Researcher: The site on this GYD domain-containing protein mixes hydrophobic side chains with lysines, an arginine and acidic residues. How does an 89-residue minibinder cover the greasy parts while satisfying the charges?

The target is: MATFVLTINWTDQGIRAVKDAPKRSAAAKELAKKFGVELKEVYLTSGAHDILVIAEAPLGDHVTKFALAIGSQGNVRTSTSRAWPEAEWTKLISELP

The starting binder is: MSRRITRRTARRIARDLRRARGYGSLQIAAYIDVAIDAVREGDLEKAIDLVEITIDDIRRAPDGDSPRSRAHRRFLRRIRRRLRRALAA

Structure prediction before any mutation:
């Protein structure tokens, strides 16, 4: 299992339905399961992005497919990064030559 | 006497949802797949919620007033009616 951070911005279309966001977030969590993605934490954020998600999946392909699915209706734009929790990234650094 | 849904009725609703799935975007098809799973599990409230979200997304899309989109929503509304009847029984 690997950790991923997704940043999500509502499009103009998406923000017009913001009152439905809790229901849509619940639906997205169910959808993620079908892609093998677990949404561990979902935050509303006030900066450059609207939603930040901490996700887990076996491979990045799972998250890419999920991101394409949730973006395909035109309600959101997403960006995905692989992330390492502190214990993992400190180990990764220690293994550098 | 009162029953929520039989296995036969669940299979029929799932089949209708599968037919409806091919009209939309990847997101629409994926929501319908989750609704199918909910029907198979007997979770009619979840199935109704997913169908309702799907109808709304089809309507809000730029082509939401097209004949294809209107037909798609009409078909989904028929399925929602069957689910609501089953839930109320």
């Amino acid at each position: 299992m690997a950790t991923f951070v997704l940043t999500i911005n509502w499009t103009d279309q998406g923000i017009r339905a913001v009152k439905d966001a809790p229901k849509r977030s619940a639906a997205a969590k169910e959808l993620a399961k079908k892609f093998g993605v677990e949404l561990k934490e979902v935050y509303l954020t006030s900066g450059a992005h609207d939603i930040l998600v901490i996700a887990e999946a076996p491979l990045g392909d799972h998250v890419t497919k999920f991101a394409l699915a949730i973006g395909s209706q035109g309600n959101v734009r997403t960006s995905t990064s692989r992330a390492w929790p502190e214990a993992e990234w400190t180990k990764l650094i220690s293994e550098l030559p | 006497m009162s029953r929520r849904i039989t296995r036969r009725t669940a299979r029929r609703i799932a089949r209708d949802l599968r037919r409806a799935r091919g009209y939309g975007s990847l997101q629409i098809a994926a929501y319908i797949d989750v609704a199918i799973d909910a029907v198979r599990e007997g979770d009619l409230e979840k199935a109704i919620d997913l169908v309702e979200i799907t109808i709304d997304d089809i309507r809000r899309a730029p082509d939401g007033d097209s004949p294809r989109s209107r037909a798609h929503r009409r078909f989904l509304r028929r399925i929602r009616r069957r689910l609501r009847r089953a839930l109320a029984a």

Modeller: It mainly uses helix 2 for the hydrophobic patch and helix 3 for the charged stretch. All structures and mutation effects here come from prediction, not measurement. Each design mutates the incumbent, the best binder so far.

Researcher: Is Ser25→Thr with Tyr31→Phe and Arg60→Ile an upgrade over the start?

Modeller: Yes, a large predicted upgrade, and all three carry forward. Loop residue Thr25 keeps the hydrogen bond to target Gln73 and adds packing there. Phe31, on helix 2, retains target Ala27 and Leu31 and gains Arg24. Ile60, on helix 3, trades target Ala17 for Gln13 and removes a positive charge near Arg24. Less repulsion plausibly helps, but no mutation can be credited alone.

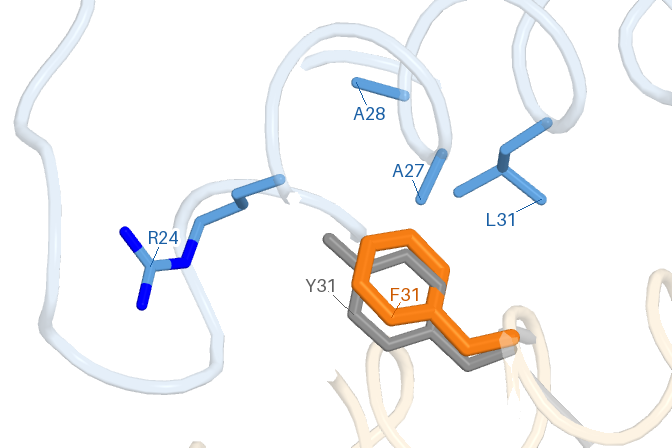
Tyr31→Phe beside target Arg24, Ala27 and Leu31, with the old side chain gray, the new one orange and target residues blue. The close-ups each come from a single predicted structure, whose polar contacts are dashed; only those that persist from model to model count as bonds in the text.

Researcher: Should I prioritize Leu26→Ile with Gln27→Met and Asp49→Glu?

Modeller: No, predicted binding falls sharply. In the incumbent, Leu26 and Gln27 on helix 2 form backbone hydrogen bonds with target Ser72, while Asp49 grazes target Lys23. The variant cannot be placed reliably, so the cause is unclear.

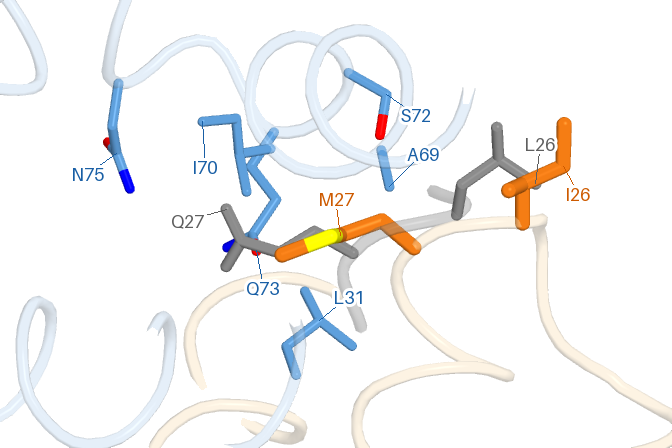
Gln27→Met and Leu26→Ile near target Ala69, Ser72 and Gln73.

Researcher: Is binding lower or higher after Gln27→Leu alone?

Modeller: Much lower, as modelled. Leucine keeps the contacts with target Ser72 and Gln73 and adds Ala69 and Ile70, but binder Thr25, Phe31 and Ile53 each lose some packing. In this background, the local gain may unsettle the wider fit.

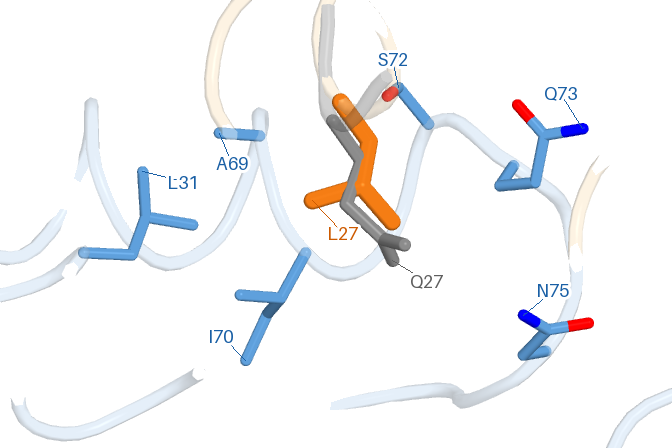
Gln27→Leu beside target Ala69, Ile70 and Gln73.

Researcher: Does Gln27→Phe with Ile28→Gln make a stronger binder?

Modeller: No, it is predicted to be far weaker. Both original helix 2 residues rest against target Gln73. No dependable arrangement emerges to show whether the added bulk or the added polarity matters.

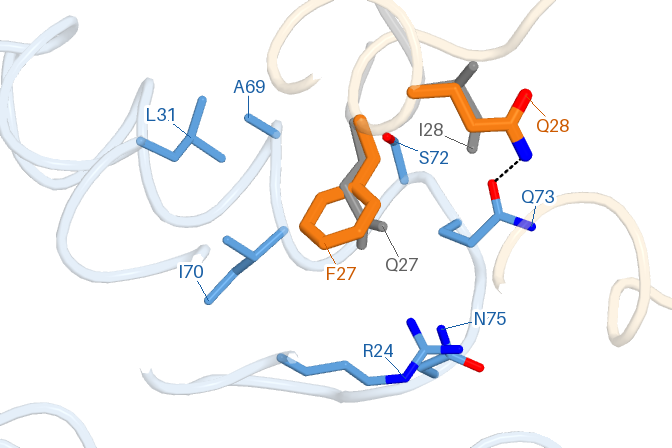
Gln27→Phe and Ile28→Gln near target Ile70, Ser72 and Gln73.

Researcher: True or false: with Asp49→Asn, the design no longer binds as well as the incumbent.

Modeller: True, it is expected to bind far less well. Either residue at this helix 3 position only brushes target Lys23, though binder Thr25, Phe31 and Leu50 lose contacts. The negative charge may attract that lysine even without close contact.

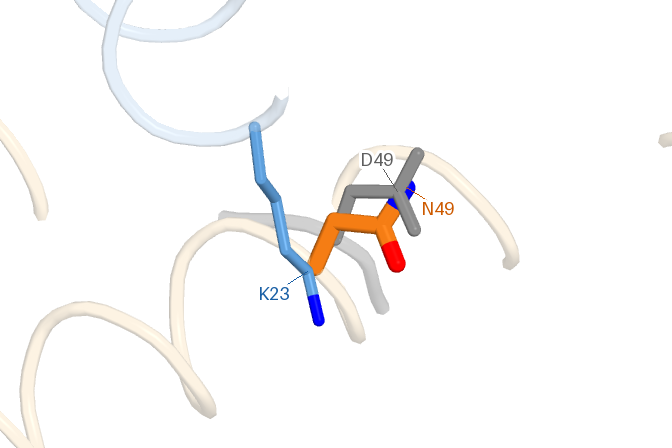
Asp49→Asn beside target Lys23.

Researcher: Is Gln27→Leu with Val34→Ala expected to keep, gain or lose binding?

Modeller: It is expected to lose a great deal. Val34, on helix 2, nestles against target Glu30, Leu31 and Lys34. Alanine would fill less of that space, but the complex is uncertain, and Gln27→Leu is already costly by itself.

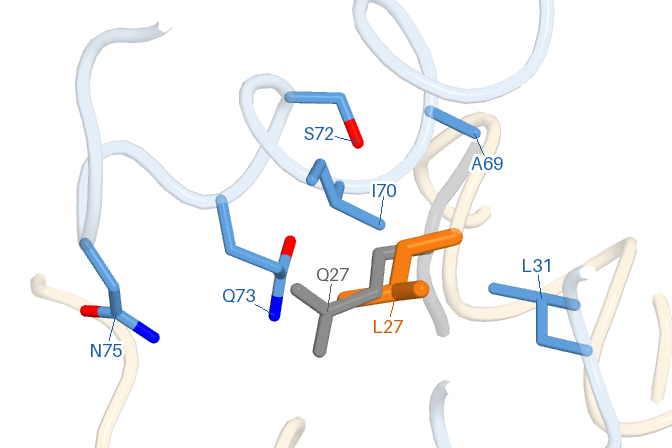
Gln27→Leu near target Leu31, Ile70 and Gln73.

Researcher: Is Glu52→Trp with Ile60→Tyr and Pro62→Thr an upgrade?

Modeller: No, a steep predicted downgrade. On helix 3, Glu52 forms a salt bridge with target Lys23 and Ile60 meets target Gln13, which loop residue Pro62 skims. Tryptophan cannot make that bridge, though without a trustworthy structure the explanation stays open.

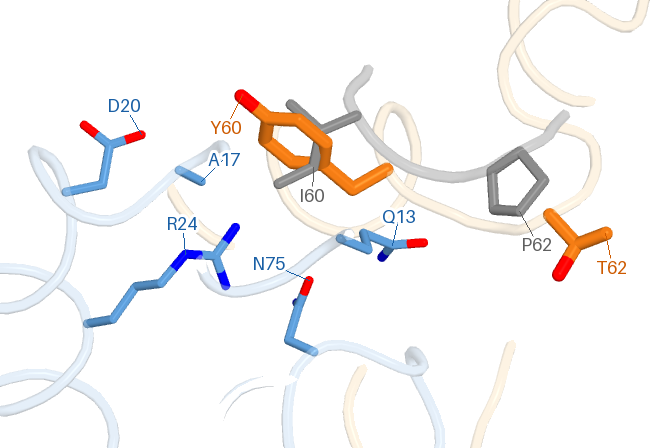
Ile60→Tyr and Pro62→Thr near target Gln13 and Ala17.

Researcher: Does Phe31→Asp with Ile53→Val deserve priority?

Modeller: No, computed binding drops heavily, with no clear docking position. Phe31 covers a largely nonpolar surface, and Ile53 on helix 3 lies along target Asp20, Lys23 and Arg24. Burying a carboxylate and shortening the isoleucine could both be costly.

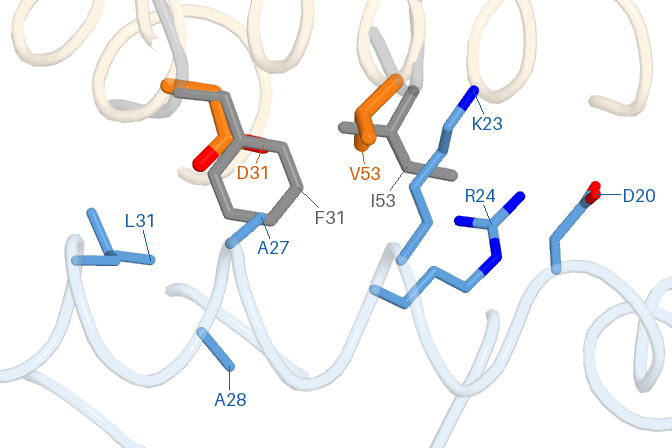
Ile53→Val and Phe31→Asp near target Lys23, Arg24, Ala27 and Leu31.

Researcher: Is binding lower or higher after Ile28→Phe with Ile53→Leu?

Modeller: Far lower in the prediction. Leu53 keeps isoleucine's partners, but Phe28 makes no steady contact where Ile28 touched target Gln73. Binder Thr25 also loses its packing and hydrogen bond to that glutamine. Although binder Phe31 now reaches it, the grip on this target loop seems to loosen.

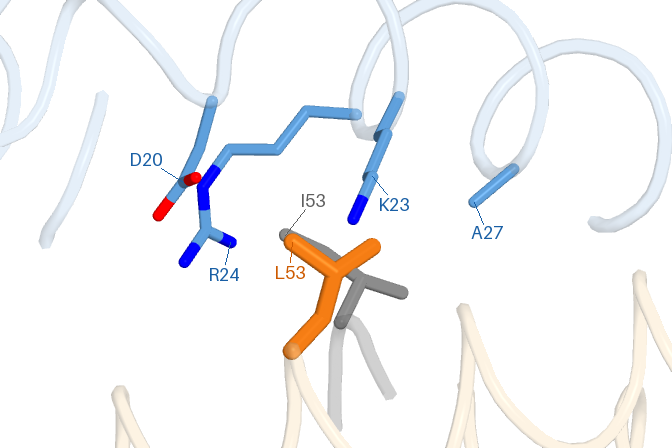
Ile53→Leu beside target Asp20, Lys23 and Arg24.

Researcher: Is the design with Phe31→Val and Asp49→Glu stronger?

Modeller: No, its modelled binding is much weaker. Valine probably cannot span target Arg24, Ala27 and Leu31 as the ring does, while glutamate lengthens the acid near target Lys23. The placement is too uncertain to confirm either effect.

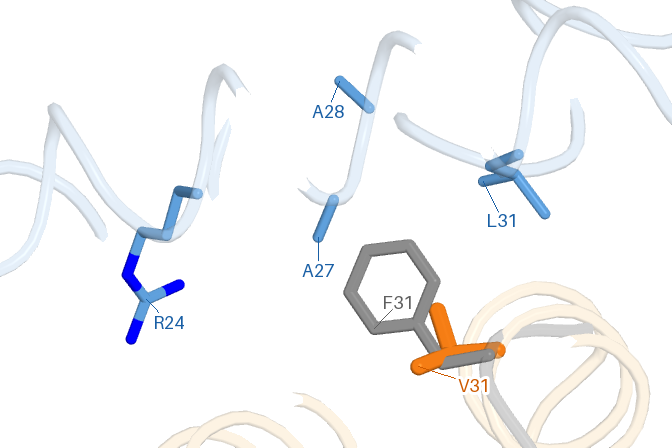
Phe31→Val near target Arg24, Ala27 and Leu31.

Researcher: True or false: with Ile53→Val alone, binding falls short of the incumbent's.

Modeller: True, it is predicted to bind less well. Valine keeps target Lys23 and picks up Ala27, but lets go of Asp20 and Arg24. Binder Thr25 and Phe31 also lose packing. Isoleucine's extra carbon may help it reach the nonpolar stems of those charged side chains.

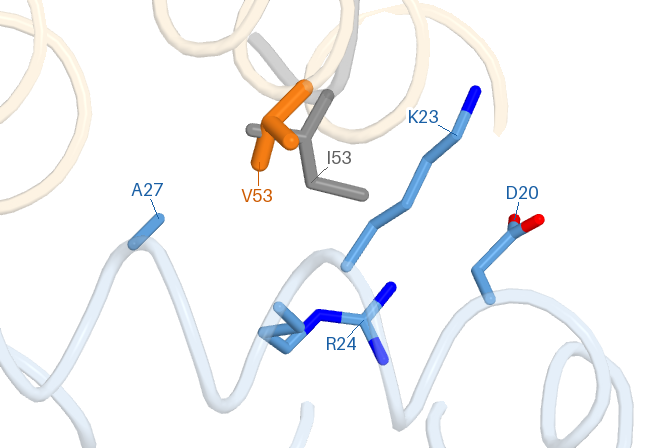
Ile53→Val beside target Asp20, Lys23, Arg24 and Ala27.

Researcher: Should Phe31→Tyr with Ile53→Leu keep, gain or lose binding?

Modeller: A large loss is expected. Of their former partners, Tyr31 retains only target Ala27, and Leu53 only target Arg24. An added hydroxyl and shifted branching look conservative, yet together they appear to spoil a close fit.

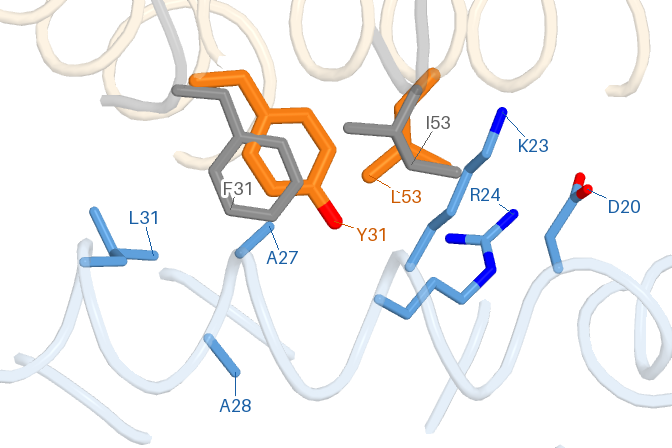
Ile53→Leu and Phe31→Tyr near target Lys23, Arg24, Ala27 and Leu31.

Researcher: Is Gln27→Glu with Ile53→Leu and Ile60→Leu an upgrade?

Modeller: No, a major computed downgrade. Glu27 gains a salt bridge to target Arg24 and contacts with Ala69 and Ile70. However, Leu53 loses target Lys23, Leu60 moves from target Gln13 to Ala17, and binder Thr25 and Phe31 shed packing. The new bridge apparently cannot compensate.

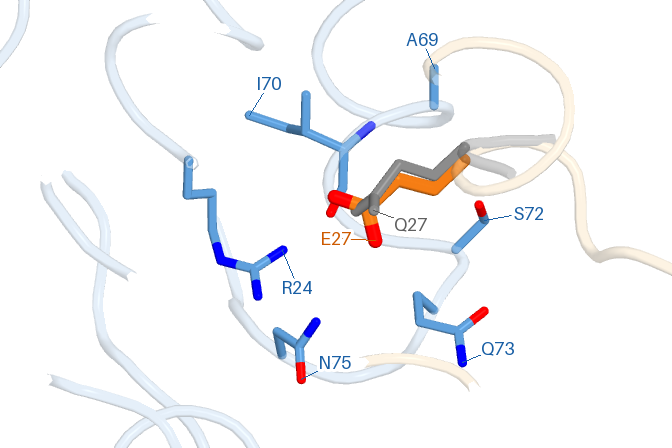
Gln27→Glu beside target Arg24, Ile70 and Gln73.

Researcher: Should I prioritize Asp33→Glu with Lys46→Arg and Asp57→Asn?

Modeller: No, predicted binding plunges, and no reliable complex emerges. Asp33 on helix 2 hardly reaches target Lys34. On helix 3, Lys46 pairs with target Glu30, while Asp57 bridges to target Arg24 and hydrogen-bonds to Gln73 and Asn75. Neutralizing Asp57 is a plausible cause, but it is not isolated.

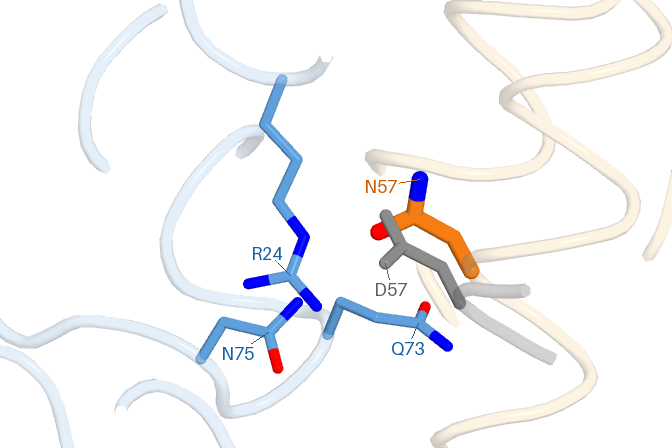
Asp57→Asn near target Arg24, Gln73 and Asn75.

Researcher: Is binding lower or higher after Ala30→Leu?

Modeller: Higher, by prediction, and this becomes the incumbent. Alanine on helix 2 touches only target Leu31, whereas leucine also reaches Phe35, probably burying more hydrophobic surface. Binder Asp49 gains a salt bridge to target Lys23, and binder Leu26 settles against target Ser72, although Thr25 in the binder's loop loses packing.

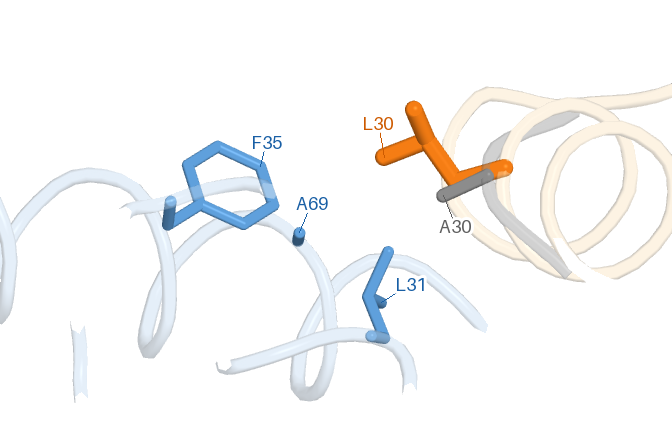
Ala30→Leu beside target Leu31, Phe35 and Ala69.

Researcher: Does adding Gln27→Leu and Leu50→Val make a stronger binder?

Modeller: Yes, it is predicted to be stronger, and both stay. Leu27 keeps target Gln73, trades Ala69 for Ile70 and loses the backbone bond to Ser72. On helix 3, Val50 only grazes target Ala27, where leucine made firm contact. Since Gln27→Leu hurts in the earlier background, binder Leu30, Val50 or both may help accommodate it. The contacts alone do not explain the gain.

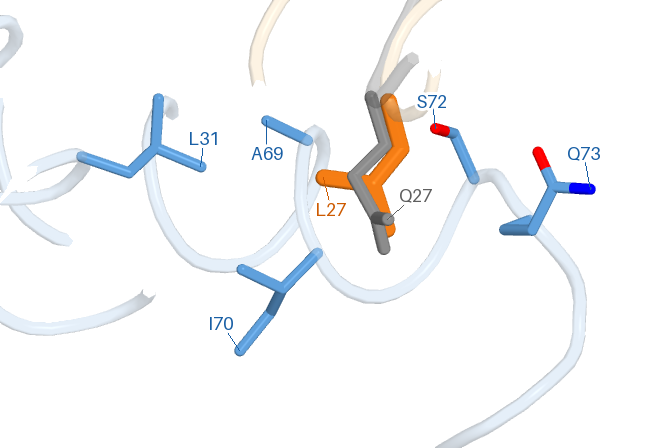
Gln27→Leu beside target Ala69, Ile70, Ser72 and Gln73.

Researcher: Which design is best overall?

Modeller: The one carrying Ser25→Thr, Gln27→Leu, Ala30→Leu, Tyr31→Phe, Leu50→Val and Arg60→Ile. Its interface is confidently modelled, and its predicted binding is far better than the start's.

Its sequence is: MSRRITRRTARRIARDLRRARGYGTLLIALFIDVAIDAVREGDLEKAIDVVEITIDDIRIAPDGDSPRSRAHRRFLRRIRRRLRRALAA

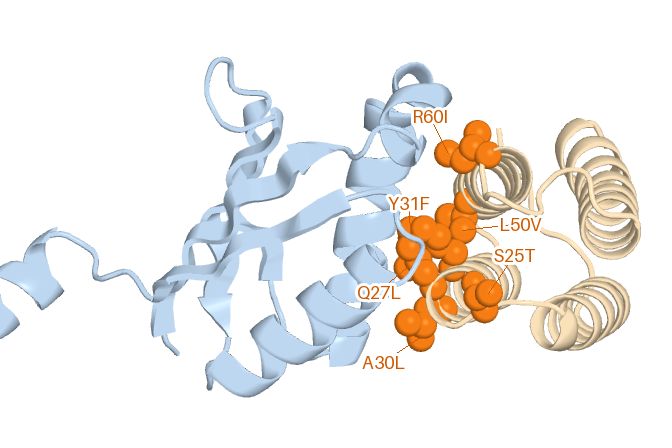
The final complex, with the target pale blue, the binder pale orange and side chains that differ from the start as orange spheres.

Researcher: What does this target want from a binder?

Modeller: The predictions favor a hydrophobic center edged with complementary charges. Binder Leu30, Phe31 and Val34 surround target Leu31, with the leucine extending to target Phe35, while binder Ile53 lies along target Asp20, Lys23 and Arg24. Around them, binder Asp37 pairs with target Lys34, Lys46 with target Glu30, Asp49 and Glu52 with target Lys23, and Asp57 with target Arg24. Binder Thr25 and Ile28 hold target Gln73, and uncharged Ile60 meets target Gln13.

They argue against neutralizing binder Asp49 or shortening Ile53 and, from combined mutations only, against replacing Phe31 or Ile28 or placing a positive charge at 60. Leucine at binder position 27 is favored only alongside Leu30 and Val50, so judge any new contact by what happens across the whole interface.